# Side-chain replacements in a minibinder against a VapC family toxin

The target is a VapC family toxin from a type II toxin-antitoxin system of an unclassified Azospirillum. The site is a mostly helical surface where hydrophobic side chains lie among arginines and serines.

Target sequence: MTCVIDASVALKWFVDEEGSLRARSLVASGMDLIAPDLVVAEVCNAAWRLVRVNVLPEGEEVRIANRIGLAFSRLWPLDGLAPLAVSMARELGHPIYDCFYLALAEREMCRVATADLRFIERVAGSPWQDRIVHLEAFPA

Starting 75-residue minibinder: MKEYFTDEEYEKQAFKFSLLVTNFEIVNGKKGIKVDKDQQKFLNAKDEDEILKILKSMSKKEIKSIQKEFLELLQ

Predicted complex (target, then binder):
Amino acid sequence: MTCVIDASVALKWFVDEEGSLRARSLVASGMDLIAPDLVVAEVCNAAWRLVRVNVLPEGEEVRIANRIGLAFSRLWPLDGLAPLAVSMARELGHPIYDCFYLALAEREMCRVATADLRFIERVAGSPWQDRIVHLEAFPA
Amino acid sequence: MKEYFTDEEYEKQAFKFSLLVTNFEIVNGKKGIKVDKDQQKFLNAKDEDEILKILKSMSKKEIKSIQKEFLELLQ
């Protein structure tokens, strides 16, 4: 079973916050985890910011950068996803960065697991509403 | 008969397993969970590198089996 992971879920692997137990269990569930390679940039930036504000210890951003790719069976290049992601952003009226995750899920006929409720709300009622699911609702 | 991972694949398995160990430590701190001898080896590991050493002697099937056991302990 294949699942697209967005940055909101991937960050939970490395921090102790709401949903982290679920996110870590998902990694070991035997599922095939994929993402656009954008996820690396988003998680690394989030980790860097958390270190700057003393939420994560100094050096943790480097450890995360060295490990983020290890969770995924495949990271997909953005240029192959861009035409569909742009089309989705136009229809949804939603920022394109999130639409790369949705575009990958559509192409690979699977779902994005996300902790971002606004993303879920924006996709609801669209042709892609079944391509997205909240992390806590995802089956174990 | 047994199938084994490549070195790169073992690194991925070690990272994933380290996340399970992290979850176990959190859950076990709230309640005592009994583990067998093979499971205890992973919990005694200091870091990902020690987990990797344990995993490198195991087949794909053996790794999937013990991952399933840890997930069941966390329920």

All structures and binding effects here are computed estimates that experiments would have to confirm. Each variant is compared with the parent, meaning the best design so far. Target residues are labelled as such, and all others are the binder's.

## Asn23Gln + Leu71Ile

This variant ranks far lower than the starting design. Asn23, on helix 1, hydrogen bonds to target Arg24, Ser25 and the backbone of target Leu21. Glutamine keeps only the serine bond, probably because its extra methylene misplaces the amide. On helix 4, residue 71 shifts from target Ser25 to target Ala28, which may also matter.

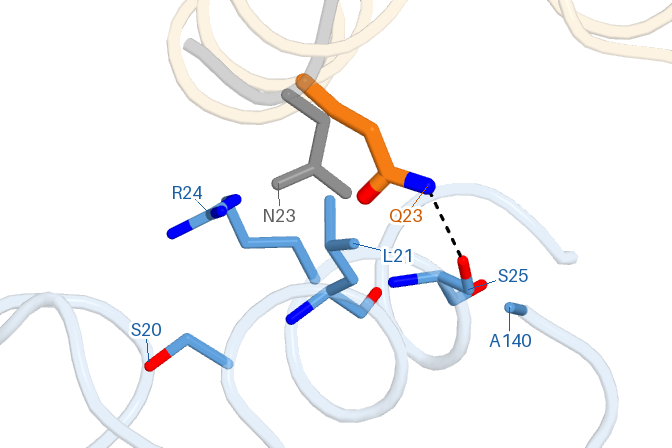
Asn23Gln near target Leu21, Arg24 and Ser25, with the old side chain gray, the new one orange and target residues blue. Each close-up shows one of several predicted models, with close polar atoms joined by dashes; the discussion ignores those that don't recur across predictions.

## Phe15Leu + Gln67Ile

The pair is predicted to weaken binding greatly. In the parent, Phe15 on helix 1 rests against target Phe14, Arg67, Leu70 and Ala71, while Gln67 on helix 4 only grazes target Ala28. The variant cannot be placed reliably, but leucine plausibly underfills the space the ring occupies.

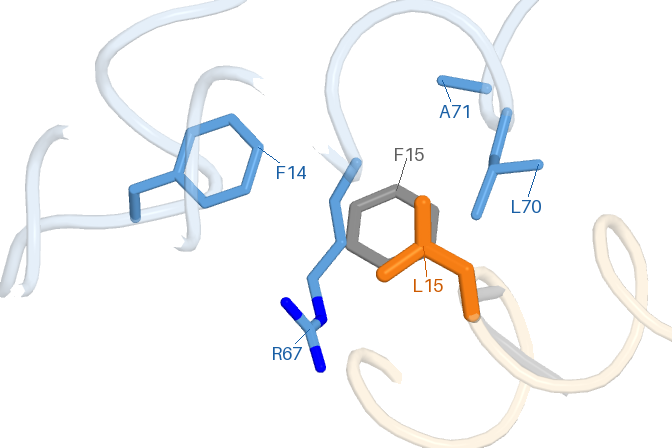
Phe15Leu, overlaid on the parent's pose, with target Phe14, Arg67, Leu70 and Ala71.

## Lys16Ile + Asn23Leu

Much weaker binding is predicted. Leu23 still meets target Leu21, but its side chain cannot form hydrogen bonds. Lys16, on helix 1, lies against target Val27 and Ala71, whereas isoleucine hardly reaches the surface. Lys12, Leu19 and Leu71 lose contacts too, suggesting a wider disturbance.

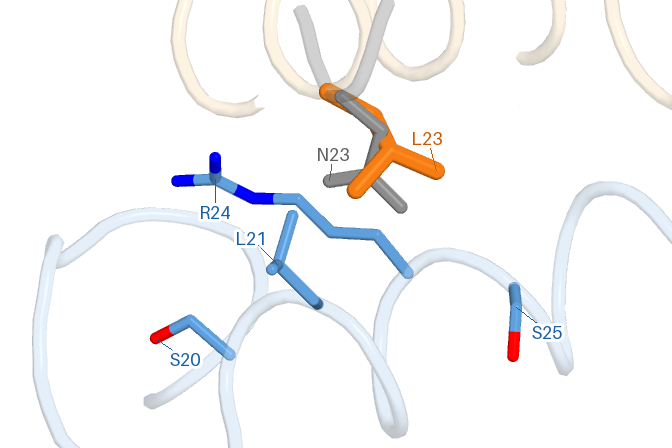
Asn23Leu beside target Leu21, Arg24 and Ser25.

## Gly29Lys + Gly32Pro

This variant ranks higher and becomes the parent. Neither position has a lasting target contact before or after, so contacts do not explain the gain. Lysine suits a helix better than glycine at 29, and proline restricts the loop at 32, so the binder's own fold may be steadier.

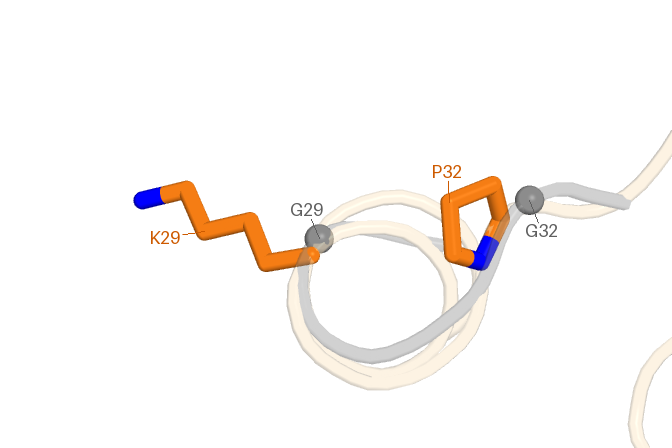
Gly29Lys + Gly32Pro, with no target residue near enough to draw.

## Glu11Asp + Lys12Glu + Phe15Ile + Asn23Asp

Together these rank far lower, and no dependable complex emerges. All sit on helix 1, where the parent's Glu11 skims target Leu70, and Lys12 rests on that leucine while hydrogen bonding to the backbone of target Phe72. Carboxylates at 12 and 23 cannot donate hydrogen bonds, and Ile15 lacks the ring, so several causes are plausible.

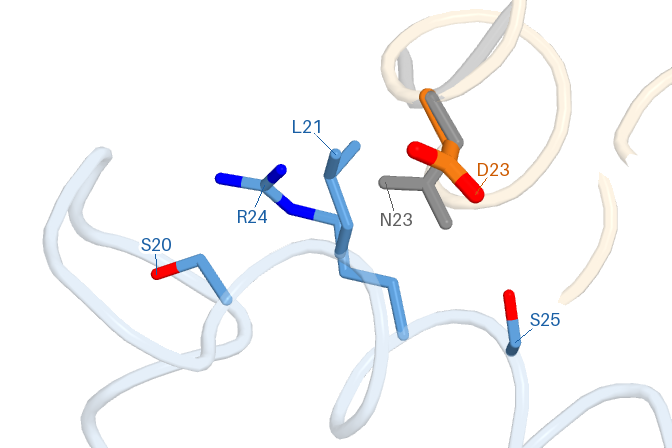
Asn23Asp, overlaid on the parent's pose, with target Leu21, Arg24 and Ser25.

## Lys16Thr + Thr22Val

The variant is predicted to bind more weakly. Thr16 keeps target Val27 and trades target Ala71 for target Ala28. Val22 leans on target Arg24 as threonine does, while Glu48 on helix 3 loses its packing against target Arg67. These modest shifts single out no cause, though threonine's low helix propensity could contribute.

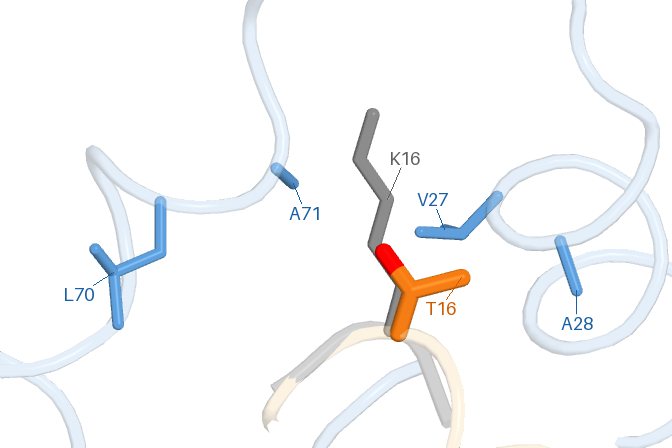
Lys16Thr among target Val27, Ala28, Leu70 and Ala71.

## Lys16Leu + Leu19Ile

This pair ranks far below the parent. Leu19, on helix 1, nestles against target Trp13, Arg24 and Val27. Isoleucine, which branches closer to the backbone, loses the tryptophan. Leu16 only brushes target Val27, and Leu71 leaves target Ser25. Hydrophobicity apparently does not make up for a different shape.

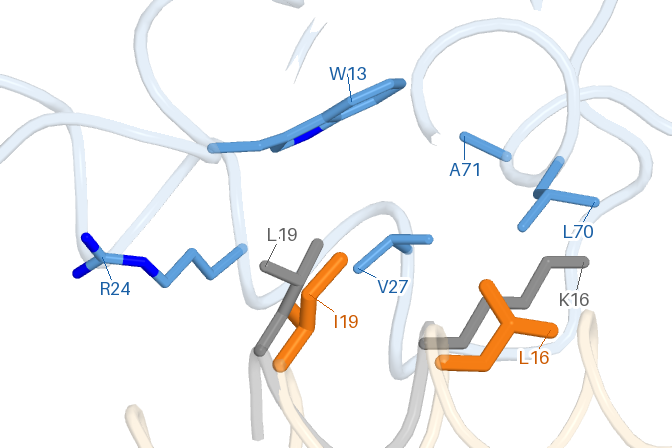
Lys16Leu + Leu19Ile with target Trp13, Arg24, Val27 and Ala71.

## Lys12Arg + Lys16Arg

These replacements are predicted to weaken binding. Arg12 keeps the lysine's contacts, and Arg16 stays on target Val27 while hydrogen bonding to the backbone of target Ala71. Glu48 stops packing against target Arg67, but the contacts give no clear explanation. Preserving charge seems to be insufficient.

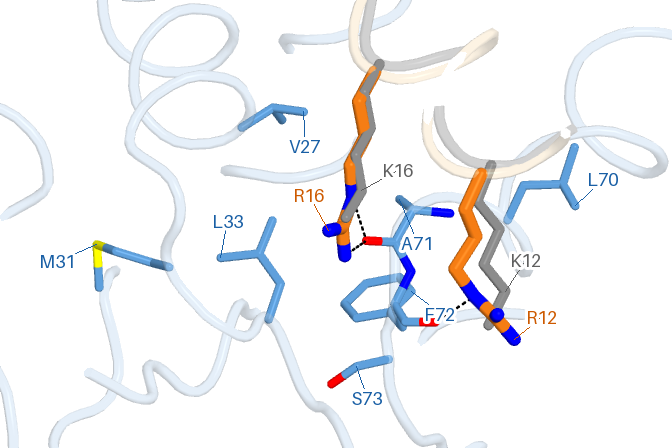
Lys12Arg + Lys16Arg near target Val27, Leu70, Ala71 and Phe72.

## Glu48Met + Ser65Lys + Ile66Ala + Gln67Val

The ranking is essentially unchanged, so the parent stays. Met48 gives up salt bridges to target Arg63 and Arg67 but still lies against the latter. On helix 4, positions 65 and 66 remain off the interface and Val67 just reaches target Ala28. Either those bridges add little or the other changes offset their loss.

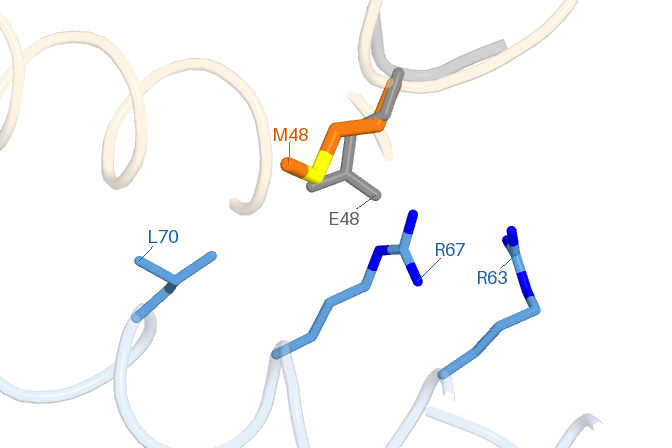
Glu48Met beside target Arg63, Arg67 and Leu70.

## Glu11Trp + Lys12Leu + Leu20Ala + Asn23Leu

Predicted binding is far weaker, with no trustworthy placement on the target. Leucines cannot supply the side-chain hydrogen bonding of Lys12 and Asn23, alanine shortens the helix 1 residue that covers target Ala28, and Trp11 adds bulk at the edge. Their effects cannot be separated.

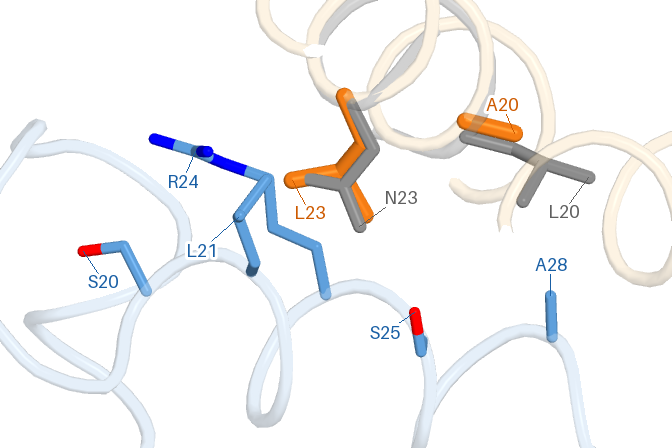
Leu20Ala + Asn23Leu, overlaid on the parent's pose, with target Leu21, Arg24, Ser25 and Ala28.

## Ile26Lys + Glu48Met

This variant ranks about level with the parent and is not kept. Residue 26, on helix 1, exchanges packing against target Leu21 for a salt bridge to target Asp16. Met48 loses the bridges to target Arg63 and Arg67. Meanwhile Glu11 settles onto target Leu70 and Lys16 leaves target Ala71, so gains and losses may cancel.

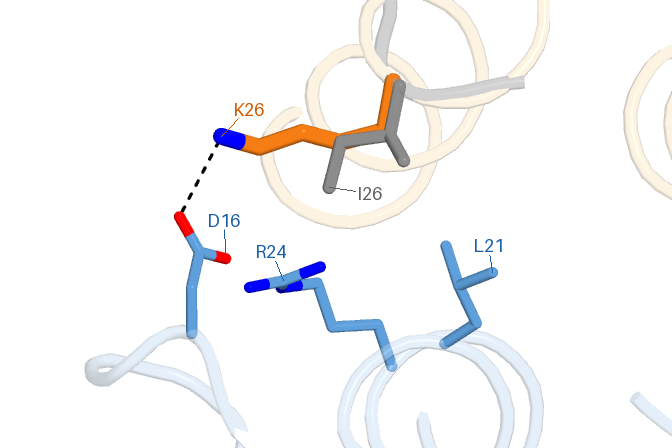
Ile26Lys with target Asp16, Leu21 and Arg24.

## Glu11Val + Lys12Phe + Leu19Gln + Glu48Tyr

The combination ranks far lower, and its binding geometry is uncertain. Glutamine puts a polar amide where Leu19 meets target Trp13 and Val27, and Phe12 has no side-chain donor for the backbone of target Phe72. Either could be costly, as could the accompanying replacements.

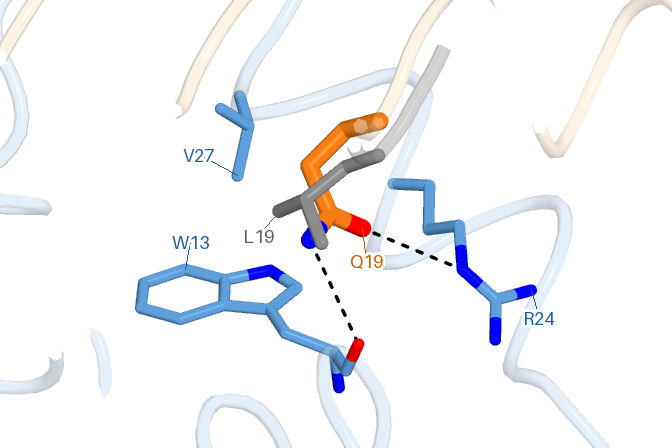
Leu19Gln near target Trp13, Arg24 and Val27.

## Phe17Ile + Ser18Glu + Val35Phe + Glu48Phe

This variant is predicted to bind more tightly, and all its replacements carry forward. Ser18 has no lasting target contact, but glutamate at this helix 1 position forms salt bridges with target Arg63 and Arg67, taking over from Glu48. Phe48 now lies against target Arg67 and Leu70, and Lys16 moves from target Ala71 to target Ala28.

Arginine offers both a charged tip and a surface to pack against, so supplying an acid and a ring plausibly helps. Positions 17 and 35 stay off the target but could act through the fold.

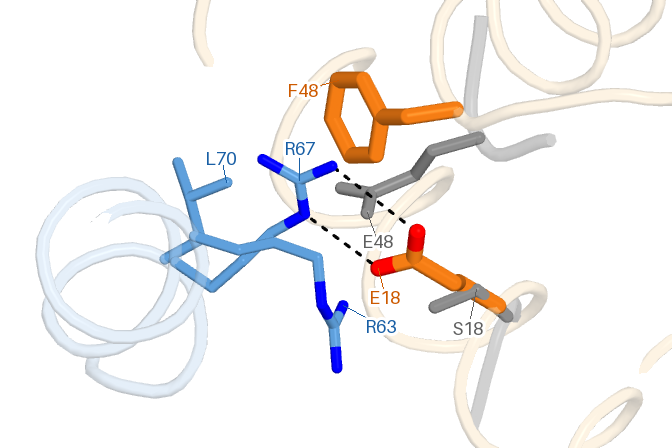
Ser18Glu + Glu48Phe with target Arg63, Arg67 and Leu70.

## Asn23Asp + Ile26Tyr

The pair is predicted to weaken binding sharply. Asp23 gains a salt bridge to target Arg24 but loses asparagine's hydrogen bonds, and Tyr26 gives up the contact with target Leu21. Aspartate has nearly asparagine's shape, so its share of the loss probably comes from replacing a donor with a charge.

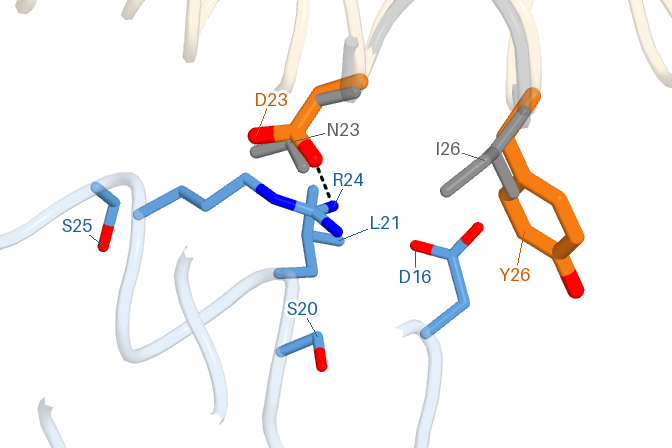
Asn23Asp + Ile26Tyr near target Asp16, Leu21, Arg24 and Ser25.

## Glu11Lys + Lys16Gln + Phe48His + Leu74Glu

These rank far lower than the parent. Contacts at 11 and 16 are unchanged, and Glu74 on helix 4 gains a hydrogen bond to target Ser25. The visible loss is at 48, where the smaller, more polar histidine only skims target Arg67 and Leu70. That may not explain the whole drop.

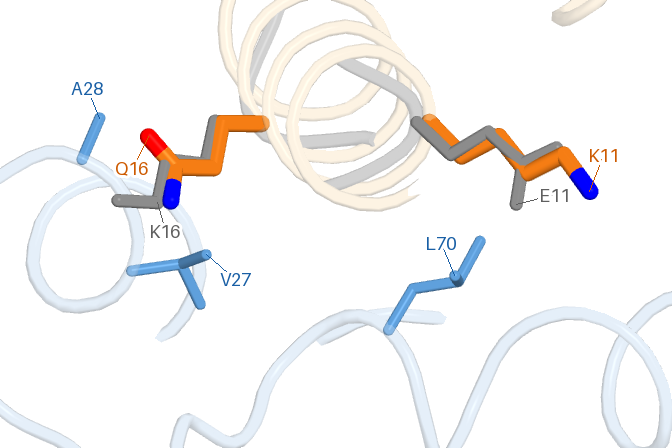
Glu11Lys + Lys16Gln with target Val27, Ala28 and Leu70.

## Lys12Val + Leu19Tyr + Leu20Val + Ile26Asp

The variant is predicted to bind much more weakly and finds no convincing position on the target. Tyrosine may be too large for the space by target Trp13, valines shorten the side chains facing target Leu70 and Ala28, and aspartate is a poor partner for target Leu21.

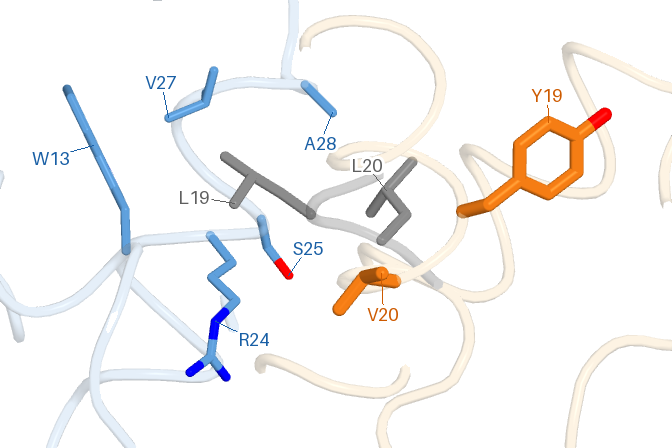
Leu19Tyr + Leu20Val, overlaid on the parent's pose, with target Trp13, Arg24, Val27 and Ala28.

## Glu18Ile + Thr22Ile

This pair ranks much lower. Ile18 loses the salt bridges to target Arg63 and Arg67, while Ile22 keeps target Arg24 and Phe15 picks up target Val27. With phenylalanine at 48, no acid remains there to take over, which likely contributes to the drop.

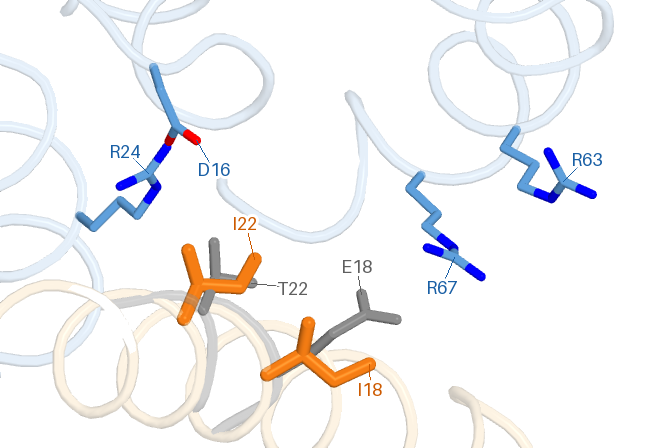
Glu18Ile + Thr22Ile among target Asp16, Arg24, Arg63 and Arg67.

## Lys31Arg + Gln67Ile

These replacements are predicted to strengthen binding, and both are kept. Ile67 turns a glancing contact with target Ala28 into proper packing, a good match for alanine's methyl group. Loop residue 31 stays off the target, and Glu18 adds packing against target Arg67. Ile67 is the likelier contributor, and its presence here points to Phe15Leu as the main problem in their earlier pairing.

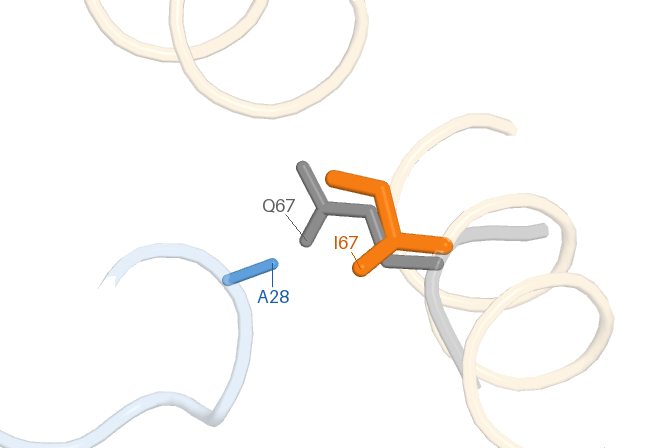
Gln67Ile beside target Ala28.

## Glu18Asn + Leu19Phe + Asn23Glu + Phe48Glu

The variant ranks far lower and yields no reliable complex. It removes the acid at 18 and the ring at 48, enlarges the residue facing target Trp13, and swaps the amide at 23 for a longer acid. Any of these could spoil the fit.

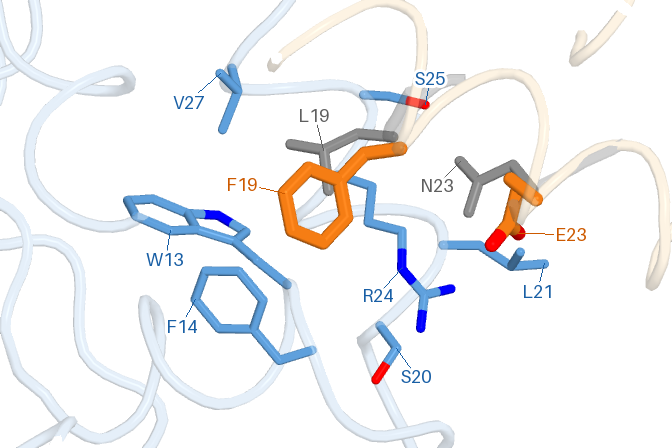
Leu19Phe + Asn23Glu, overlaid on the parent's pose, with target Trp13, Leu21, Arg24, Ser25 and Val27.

## The resulting design and what the target wants

The best design carries Phe17Ile + Ser18Glu + Gly29Lys + Lys31Arg + Gly32Pro + Val35Phe + Glu48Phe + Gln67Ile. It ranks far higher than the start, and its interface is predicted with confidence.

Final sequence: MKEYFTDEEYEKQAFKIELLVTNFEIVNKKRPIKFDKDQQKFLNAKDFDEILKILKSMSKKEIKSIIKEFLELLQ

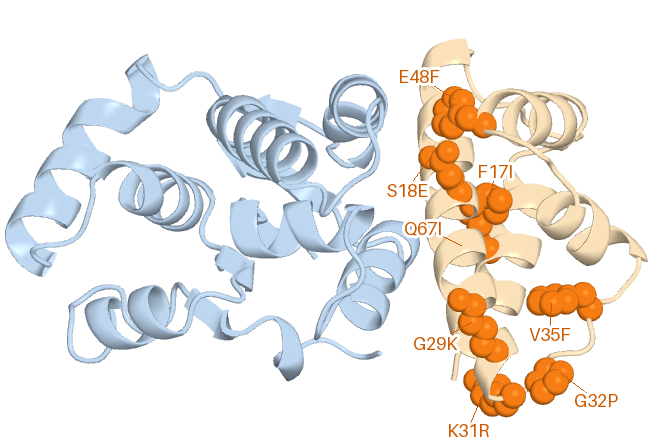
The whole final complex, with the target pale blue, the binder pale orange and side chains that differ from the start as orange spheres.

Every variant combines replacements, so preferences at single positions are inferences. The predictions favor keeping the central face of helix 1: an aromatic Phe15 against target Phe14 and Leu70, Leu19 against target Trp13 and Val27, and the short, neutral amide of Asn23 bonding to target Leu21, Arg24 and Ser25. Lysines at 12 and 16 support this face, along with Leu20, Thr22 and Ile26.

Around it, they favor an acid at 18 for target Arg63 and Arg67, a nonpolar ring at 48, isoleucine at 67 over target Ala28, and less flexible residues than glycine at 29 and 32. They disfavor variants that shrink Phe15, reshape Leu19, replace Asn23 or either of those lysines, or leave the target's arginine pair without an acidic partner while 48 is aromatic.